Scientist: The target is a nitrogen fixation protein from Actinomycetes.

Target sequence: MTEPARRPDPPERMCPSTSAANATVFLGMISPAGRVAYVTPQVPAEVALAVPVEAGTPVEARYRLAGPCITSSCGFWTGDHCGLGARVVESYREVADPAEPELPKCAIRRTCRWYAEQGPAACPACSHVVTDAR

Starting binder: KKIRLTVEDVTADGTTITITFDRNDDGDDSYIRVTLTITSPDGTTFTIELVFPPDFKFPEEDLDELLRILNELGWDEDMLALIKALFEYLINQ

Co-folded model of the target and the binder:
């Protein structure tokens, strides 16, 4: 009896809202409108992290950063999906926003955990998130 | 070869601000182009274009007018510093 061939693990997904410590990609800046000003194509997180921010301001309040989704090692992981991604989409649905929902030019969409689980509805909601990296 | 970097912001009133950094390495015709495009919600578009030689070092003088316009559009010093870092990143590619 031969062992069946091992299936490769599924591709890792990217978290679109990660801390500076876990970041690999710089997605964009938080603008005065409270939205992400997106940068494309992918830019290494180090490019933004090398720029000083005002003392006392967390970097995550200014930059949207992406990095590997760590699934069960993340406090938002429910056991089978990202609970934060689901809550972000639900909360955005409740906000009266006159701007039409457009898909922003996001550098990680094809590998994004939130996009994979929530679909296109994630992207307008994601643009308004400020990462809370305690 | 060509390298492009784009930054896109949408203001609260729906105005789109797009900055494109283009580096074109084509022998004697090489350049770095920075294009600022402002598109109002009604589709009216305003464009500013700056062109630099490829051996441009980061003096702020030639970029200052573009940075001043972005500041008038609501971009703060942290956002302007990041624009300069993105330009430097493109130059070093």
């Amino acid at each position: 009896m031969t062992e069946p061939a091992r299936r490769p693990d599924p591709p890792e997904r990217m978290c679109p809202s990660t801390s500076a410590a876990n970041a690999t990609v710089f997605l964009g800046m938080i603008s005065p409108a409270g939205r992400v000003a997106y940068v494309t194509p992918q830019v290494p997180a180090e490019v933004a992290l090398a720029v000083p921010v005002e003392a006392g301001t967390p970097v995550e309040a200014r930059y949207r950063l992406a990095g590997p989704c760590i699934t069960s090692s993340c406090g938002f992981w429910t056991g089978d999906h990202c609970g934060l991604g689901a809550r972000v989409v639900e909360s955005y649905r409740e906000v009266a926003d006159p701007a039409e929902p457009e898909l922003p030019k996001c550098a990680i969409r094809r590998t994004c955990r939130w996009y994979a689980e929530q679909g296109p509805a994630a992207c307008p909601a994601c643009s308004h998130v400020v990462t809370d990296a305690r | 070869k060509k390298i492009r970097l784009t930054v896109e912001d949408v203001t609260a009133d729906g105005t789109t601000i797009t900055i494109t950094f283009d580096r074109n390495d084509d022998g004697d015709d090489s350049y770095i182009r920075v294009t600022l495009t402002i598109t109002s919600p009604d589709g009216t578009t305003f464009t500013i274009e700056l062109v630099f030689p490829p051996d441009f070092k980061f003096p702020e003088e030639d970029l200052d007018e573009l940075l001043r316009i972005l500041n008038e559009l609501g971009w703060d010093e942290d956002m302007l510093a990041l624009i300069k870092a993105l330009f430097e990143y493109l130059i070093n590619q």

Colleague: Every structure here is modeled, and every binding effect is a prediction rather than a measurement.

Scientist: The first round is L82I. In the binder's second helix, Leu82 rests against target Phe26, Met29 and Ala48. Where does the variant land relative to the starting sequence?

Colleague: Above it in predicted binding, so it becomes the parent sequence. Ile82 keeps those partners and adds target Val51 and Tyr63. Branching closer to the backbone probably fits this hydrophobic patch better.

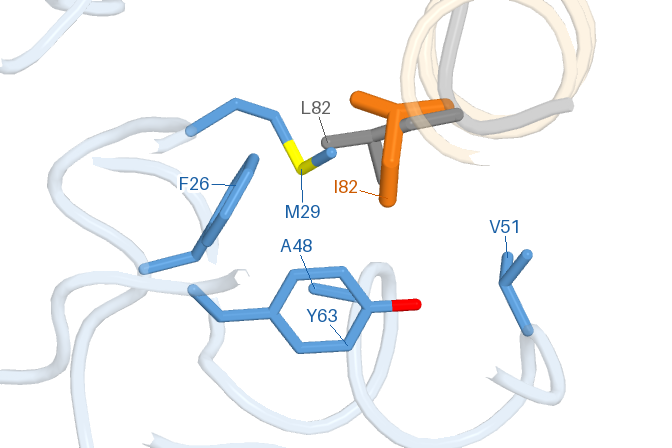
L82I with the old side chain in gray, the new in orange, and target Phe26, Met29, Ala48, Val51 and Tyr63 in blue. Only one of the repeated predictions is pictured each time, with dashes for its possible hydrogen bonds; the description keeps to bonds found in a majority of the models.

Scientist: Binder Asp76, in a loop, forms a salt bridge with target Arg62. Can I make D76N without losing binding?

Colleague: Yes, predicted binding holds steady, and the parent sequence stays. Neutral Asn76 gives up the bridge and lies against target Pro32, while binder Leu5 loses target Val39. The charge pair seems dispensable.

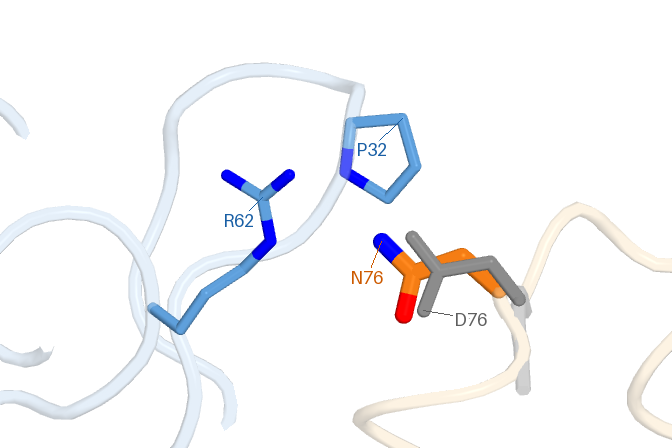
D76N beside target Pro32 and Arg62.

Scientist: On the binder's first strand, Asp9 hydrogen-bonds to target Ser31 and touches Ala37. Does D9F bind better?

Colleague: No, it is predicted to bind far worse. Phe9 touches both residues but lacks the hydrogen bond. Binder Leu5 and Val7 lose target Val39, although Leu5 gains target Pro41 and binder Leu86 gains target Phe26. The bulky ring may push the strand out of position.

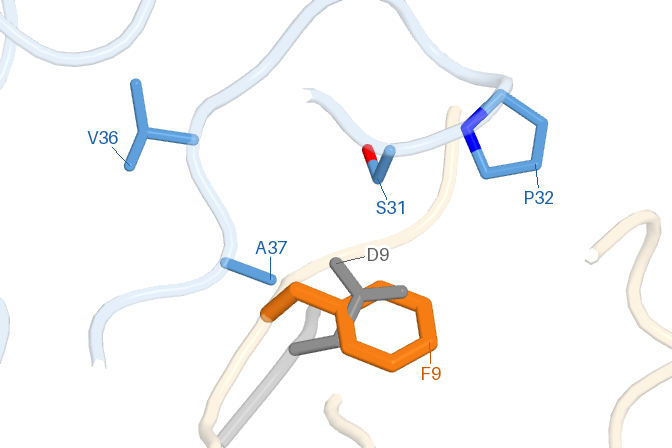
D9F among target Ser31, Pro32, Val36 and Ala37.

Scientist: Binder Thr6 shares a backbone hydrogen bond with target Thr40. What is the net effect of T6S?

Colleague: None is predicted, so threonine stays. Ser6 makes the same bond, which runs between main chains and presumably has no need of threonine's methyl group.

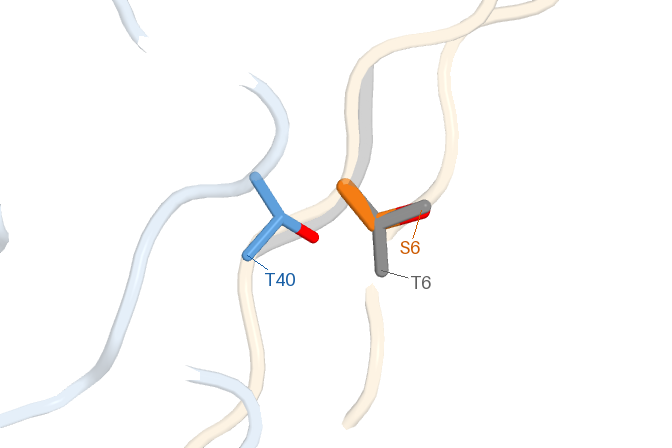
T6S next to target Thr40.

Scientist: On that same binder strand, Leu5 contacts target Val39 and Val43. Might L5V bind more poorly?

Colleague: No, similar binding is expected. The shorter valine keeps target Val43 and loses Val39, which suggests that this particular contact contributes little.

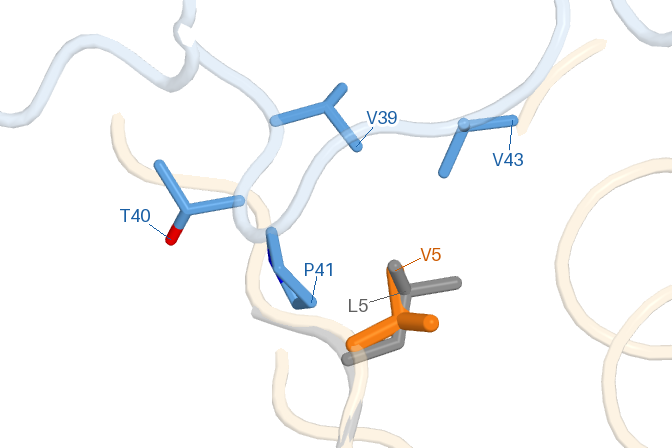
L5V with target Val39, Thr40, Pro41 and Val43.

Scientist: Ala81, in the binder's second helix, only grazes target Val51. Where does A81G land relative to the parent sequence?

Colleague: On par in the predictions. Gly81 remains just within reach of target Val51, and binder Leu5 slips off target Val39. Glycine generally destabilizes helices, but no cost is apparent at this peripheral position.

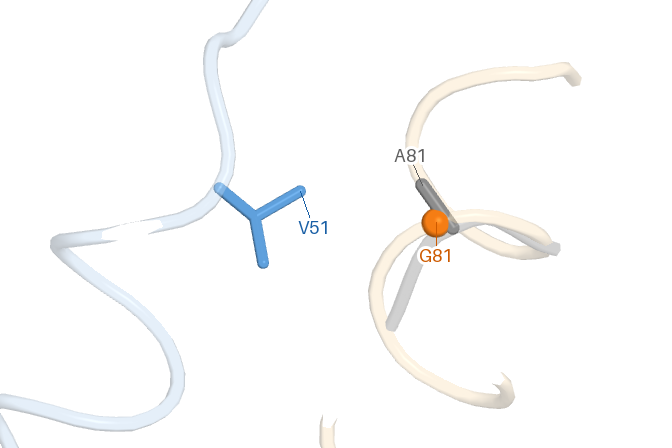
A81G near target Val51.

Scientist: In the same helix, binder Met79 lies against target Met29, Ser31 and Pro32. Can I make M79K without losing binding?

Colleague: No, binding is predicted to drop. Lys79 keeps those contacts and even hydrogen-bonds to the backbone of target Ile30, but its positive charge sits near target Arg62. Binder Asp78 also ends up near the like-charged target Glu54. Repulsion and the cost of partly burying a charge probably outweigh the new bond.

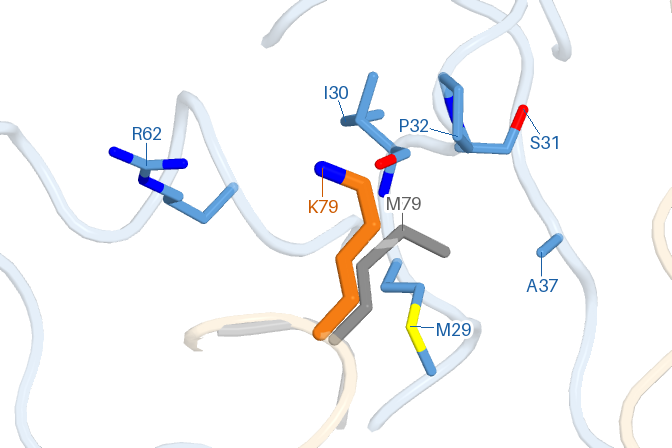
M79K among target Met29, Ile30, Ser31, Pro32, Ala37 and Arg62.

Scientist: Binder Val10, on the first strand, hydrogen-bonds through its backbone to target Arg35 and touches Pro101. Does V10M bind better?

Colleague: No, predicted binding is about the same. Met10 touches target Glu100 and Pro101, but the bond to Arg35 is gone. These changes may offset each other, or both may be minor.

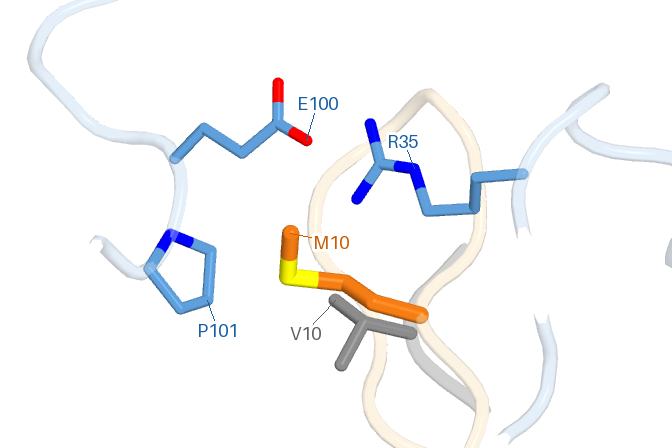
V10M with target Arg35, Glu100 and Pro101.

Scientist: Back to binder Asp9, with its hydrogen bond to target Ser31 and contact with Ala37. What is the net effect of D9S?

Colleague: No net change is expected. Ser9 keeps target Ala37 and loses the hydrogen bond. Since both serine and phenylalanine lose that bond, the ring's bulk is the likelier cause of the D9F penalty.

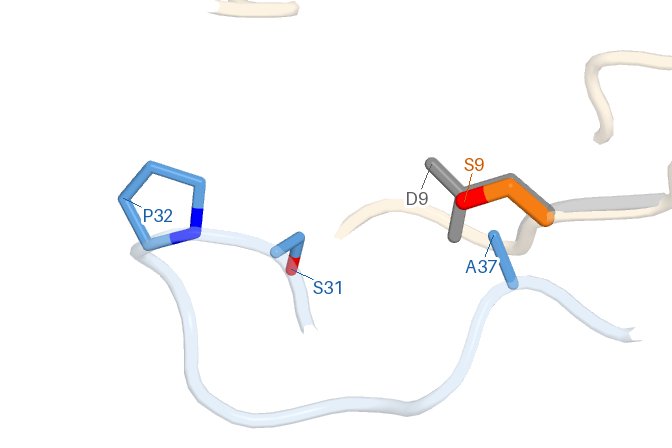
D9S beside target Ser31, Pro32 and Ala37.

Scientist: Binder Glu8 pairs its backbone with target Tyr38 and forms a salt bridge with Lys105. Might E8Y bind more poorly?

Colleague: No, modeled binding is similar. Tyr8 keeps the backbone bond without the salt bridge. Binder Leu5 and Val7 also lose target Val39, and Leu5 picks up target Pro41. Those shifts occur with D9F too, so they seem insufficient to explain that mutation's result.

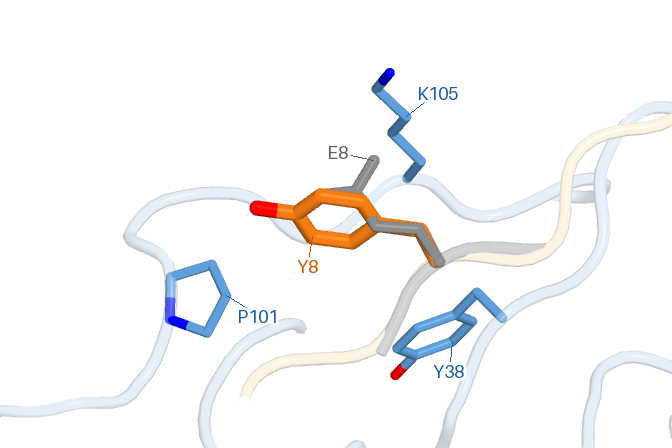
E8Y with target Tyr38, Pro101 and Lys105.

Scientist: Leu86, in the binder's second helix, nestles against target Val39 and Val43. Where does L86V land relative to the parent sequence?

Colleague: Far below it in predicted binding. Val86 loses both partners and only brushes target Val47, while binder Leu5 also loses Val39. Valine is probably too short to fill this hydrophobic space, and it is less suited to a helix.

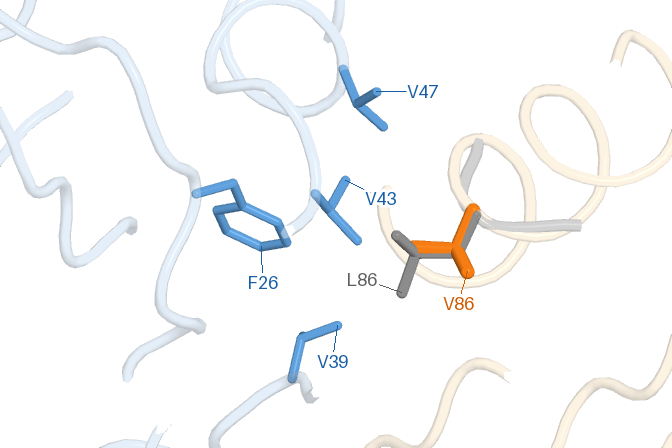
L86V among target Phe26, Val39, Val43 and Val47.

Scientist: Next door, binder Ala85 makes only glancing contact with target Val47 and Val51. Can I make A85F without losing binding?

Colleague: No, a large drop is predicted. Phe85 presses against target Ala50 and Val51, and binder Leu5 loses target Val39. The contacts alone don't explain so large a loss, but the ring may keep the helix from seating properly.

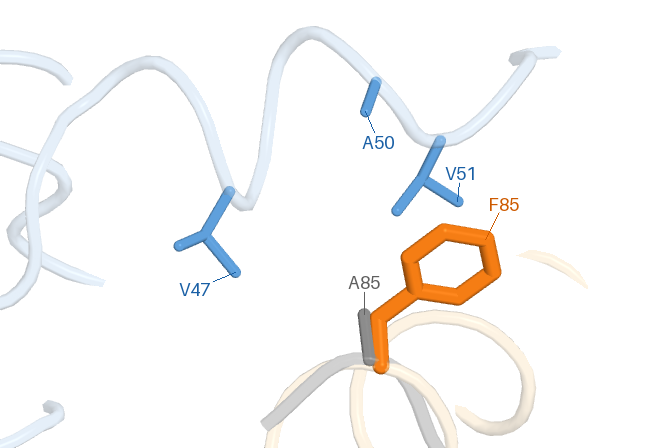
A85F beside target Val47, Ala50 and Val51.

Scientist: The parent sequence still has Glu8, bonded to the backbone of target Tyr38 and bridged to Lys105. Does E8M bind better?

Colleague: No, it is predicted to be about the same. Like tyrosine, methionine preserves the backbone bond and gives up the bridge. Both mutations suggest that the charge here adds little.

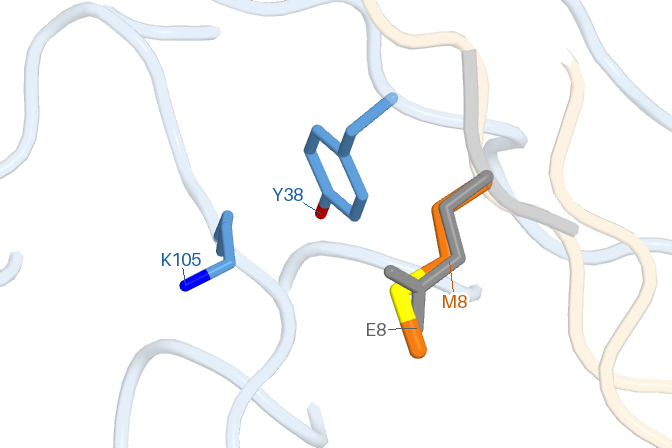
E8M with target Tyr38 and Lys105.

Scientist: Binder Val10 also remains, with its backbone bond to target Arg35 and contact with Pro101. What is the net effect of V10I?

Colleague: None in predicted binding. Ile10 keeps target Pro101 and loses the Arg35 bond, as methionine does. That bond looks optional, and the position seems to tolerate larger nonpolar side chains.

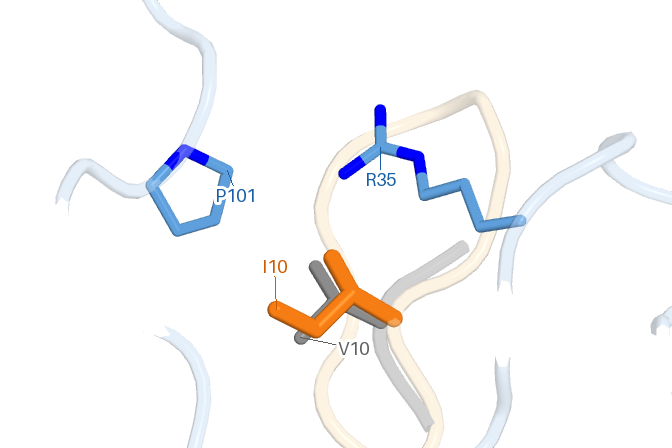
V10I near target Arg35 and Pro101.

Scientist: Asp78, in the binder's second helix, leans on target Arg62 and forms a salt bridge with it. Might D78L bind more poorly?

Colleague: No, it is expected to bind better, and L82I+D78L becomes the parent sequence. Leu78 loses the bridge but still touches target Arg62 and adds Val53 and Tyr63. It probably extends the hydrophobic cluster around binder Ile82. Burying nonpolar surface can be worth more than a salt bridge that competes with water.

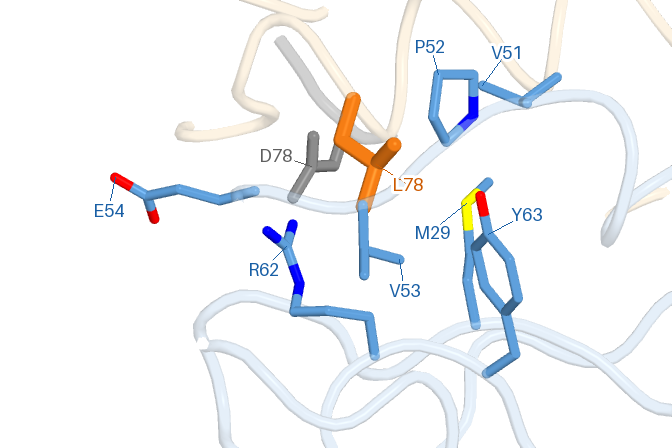
D78L among target Met29, Val51, Pro52, Val53, Glu54, Arg62 and Tyr63.

Scientist: Arg4, on the binder's first strand, skims target Thr40 and Pro41. Where does R4F land relative to the new parent sequence?

Colleague: Level with it in the predictions, so arginine stays. Phe4 hardly reaches those residues either, and is probably too remote for its ring to help.

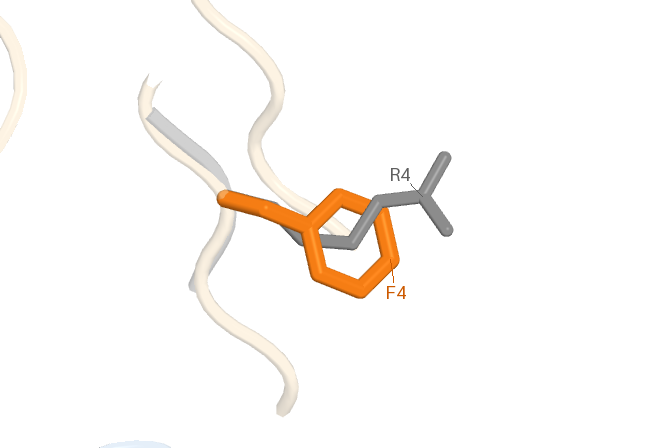
R4F on the binder, with no target residue close enough to be drawn.

Scientist: Tyr89, in the binder's second helix, covers target Val43, Pro44 and Val47. Can I make Y89A without losing binding?

Colleague: No, weaker binding is expected. Ala89 has no lasting contact with the target. Removing the ring likely leaves that nonpolar patch uncovered.

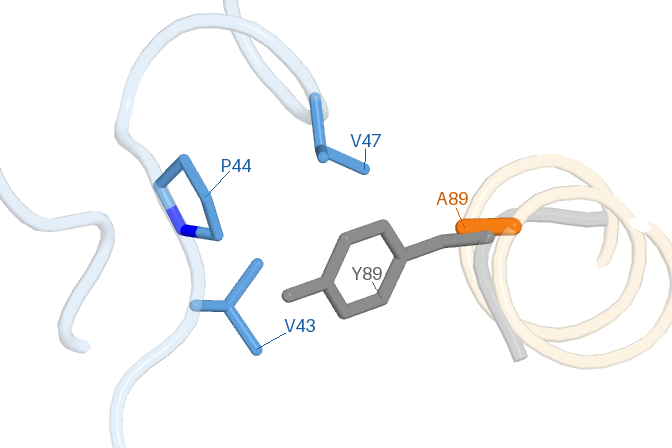
Y89A beside target Val43, Pro44 and Val47.

Scientist: Its neighbor, binder Glu88, has no consistent partner on the target. Does E88Q bind better?

Colleague: No, computed binding is about the same. Gln88 finds no stable partner either, so the charge probably matters little to the interface.

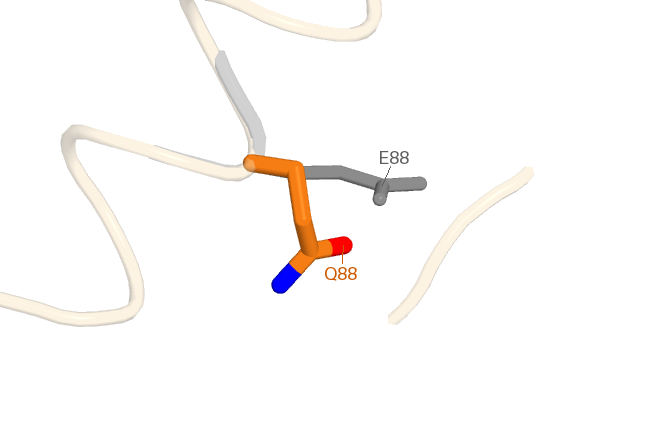
E88Q on the binder, with no target residue near enough to appear.

Scientist: Which design comes out best overall?

Colleague: L82I+D78L. It is predicted to bind better than the starting binder, and its interface is modeled with confidence.

Final binder: KKIRLTVEDVTADGTTITITFDRNDDGDDSYIRVTLTITSPDGTTFTIELVFPPDFKFPEEDLDELLRILNELGWDELMLAIIKALFEYLINQ

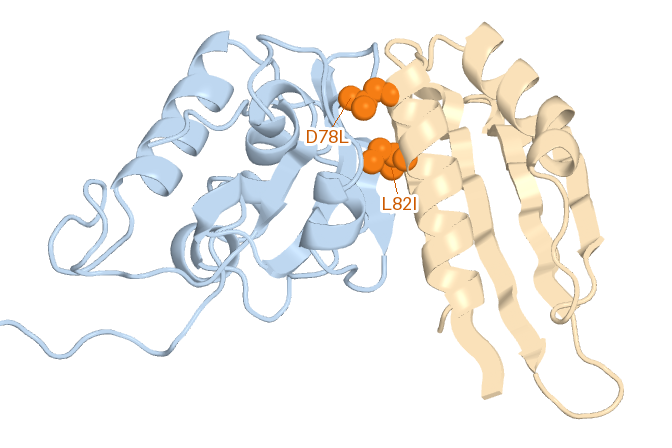
The final complex, with the target in pale blue, the binder in pale orange, and binder Leu78 and Ile82 as orange spheres.

Scientist: So what does this target want from a binder?

Colleague: The predictions favor a closely fitted hydrophobic face on the binder's second helix. Leucine suits position 78, against target Val53, Arg62 and Tyr63, and uncharged methionine suits 79, against target Met29, Ser31 and Pro32. Isoleucine at 82 fits among target Phe26, Met29, Ala48, Val51 and Tyr63. Position 86 appears to need leucine's reach toward target Val39 and Val43, and 89 a large side chain such as tyrosine over target Val43, Pro44 and Val47.

Alongside the helix, binder positions 6 and 8 pair their backbones with target Thr40 and Tyr38, and the side chains tried there are interchangeable. The salt bridges from binder positions 8 and 76 each seem expendable, and the mutations tried at 4, 5, 10, 81 and 88 make little predicted difference.

The predictions argue against shortening binder Leu86 or Tyr89, placing a positive charge at 79 near target Arg62, or putting a bulky ring at binder position 9 or 85. They favor nonpolar side chains where the shape fits the target, and small ones where room appears limited.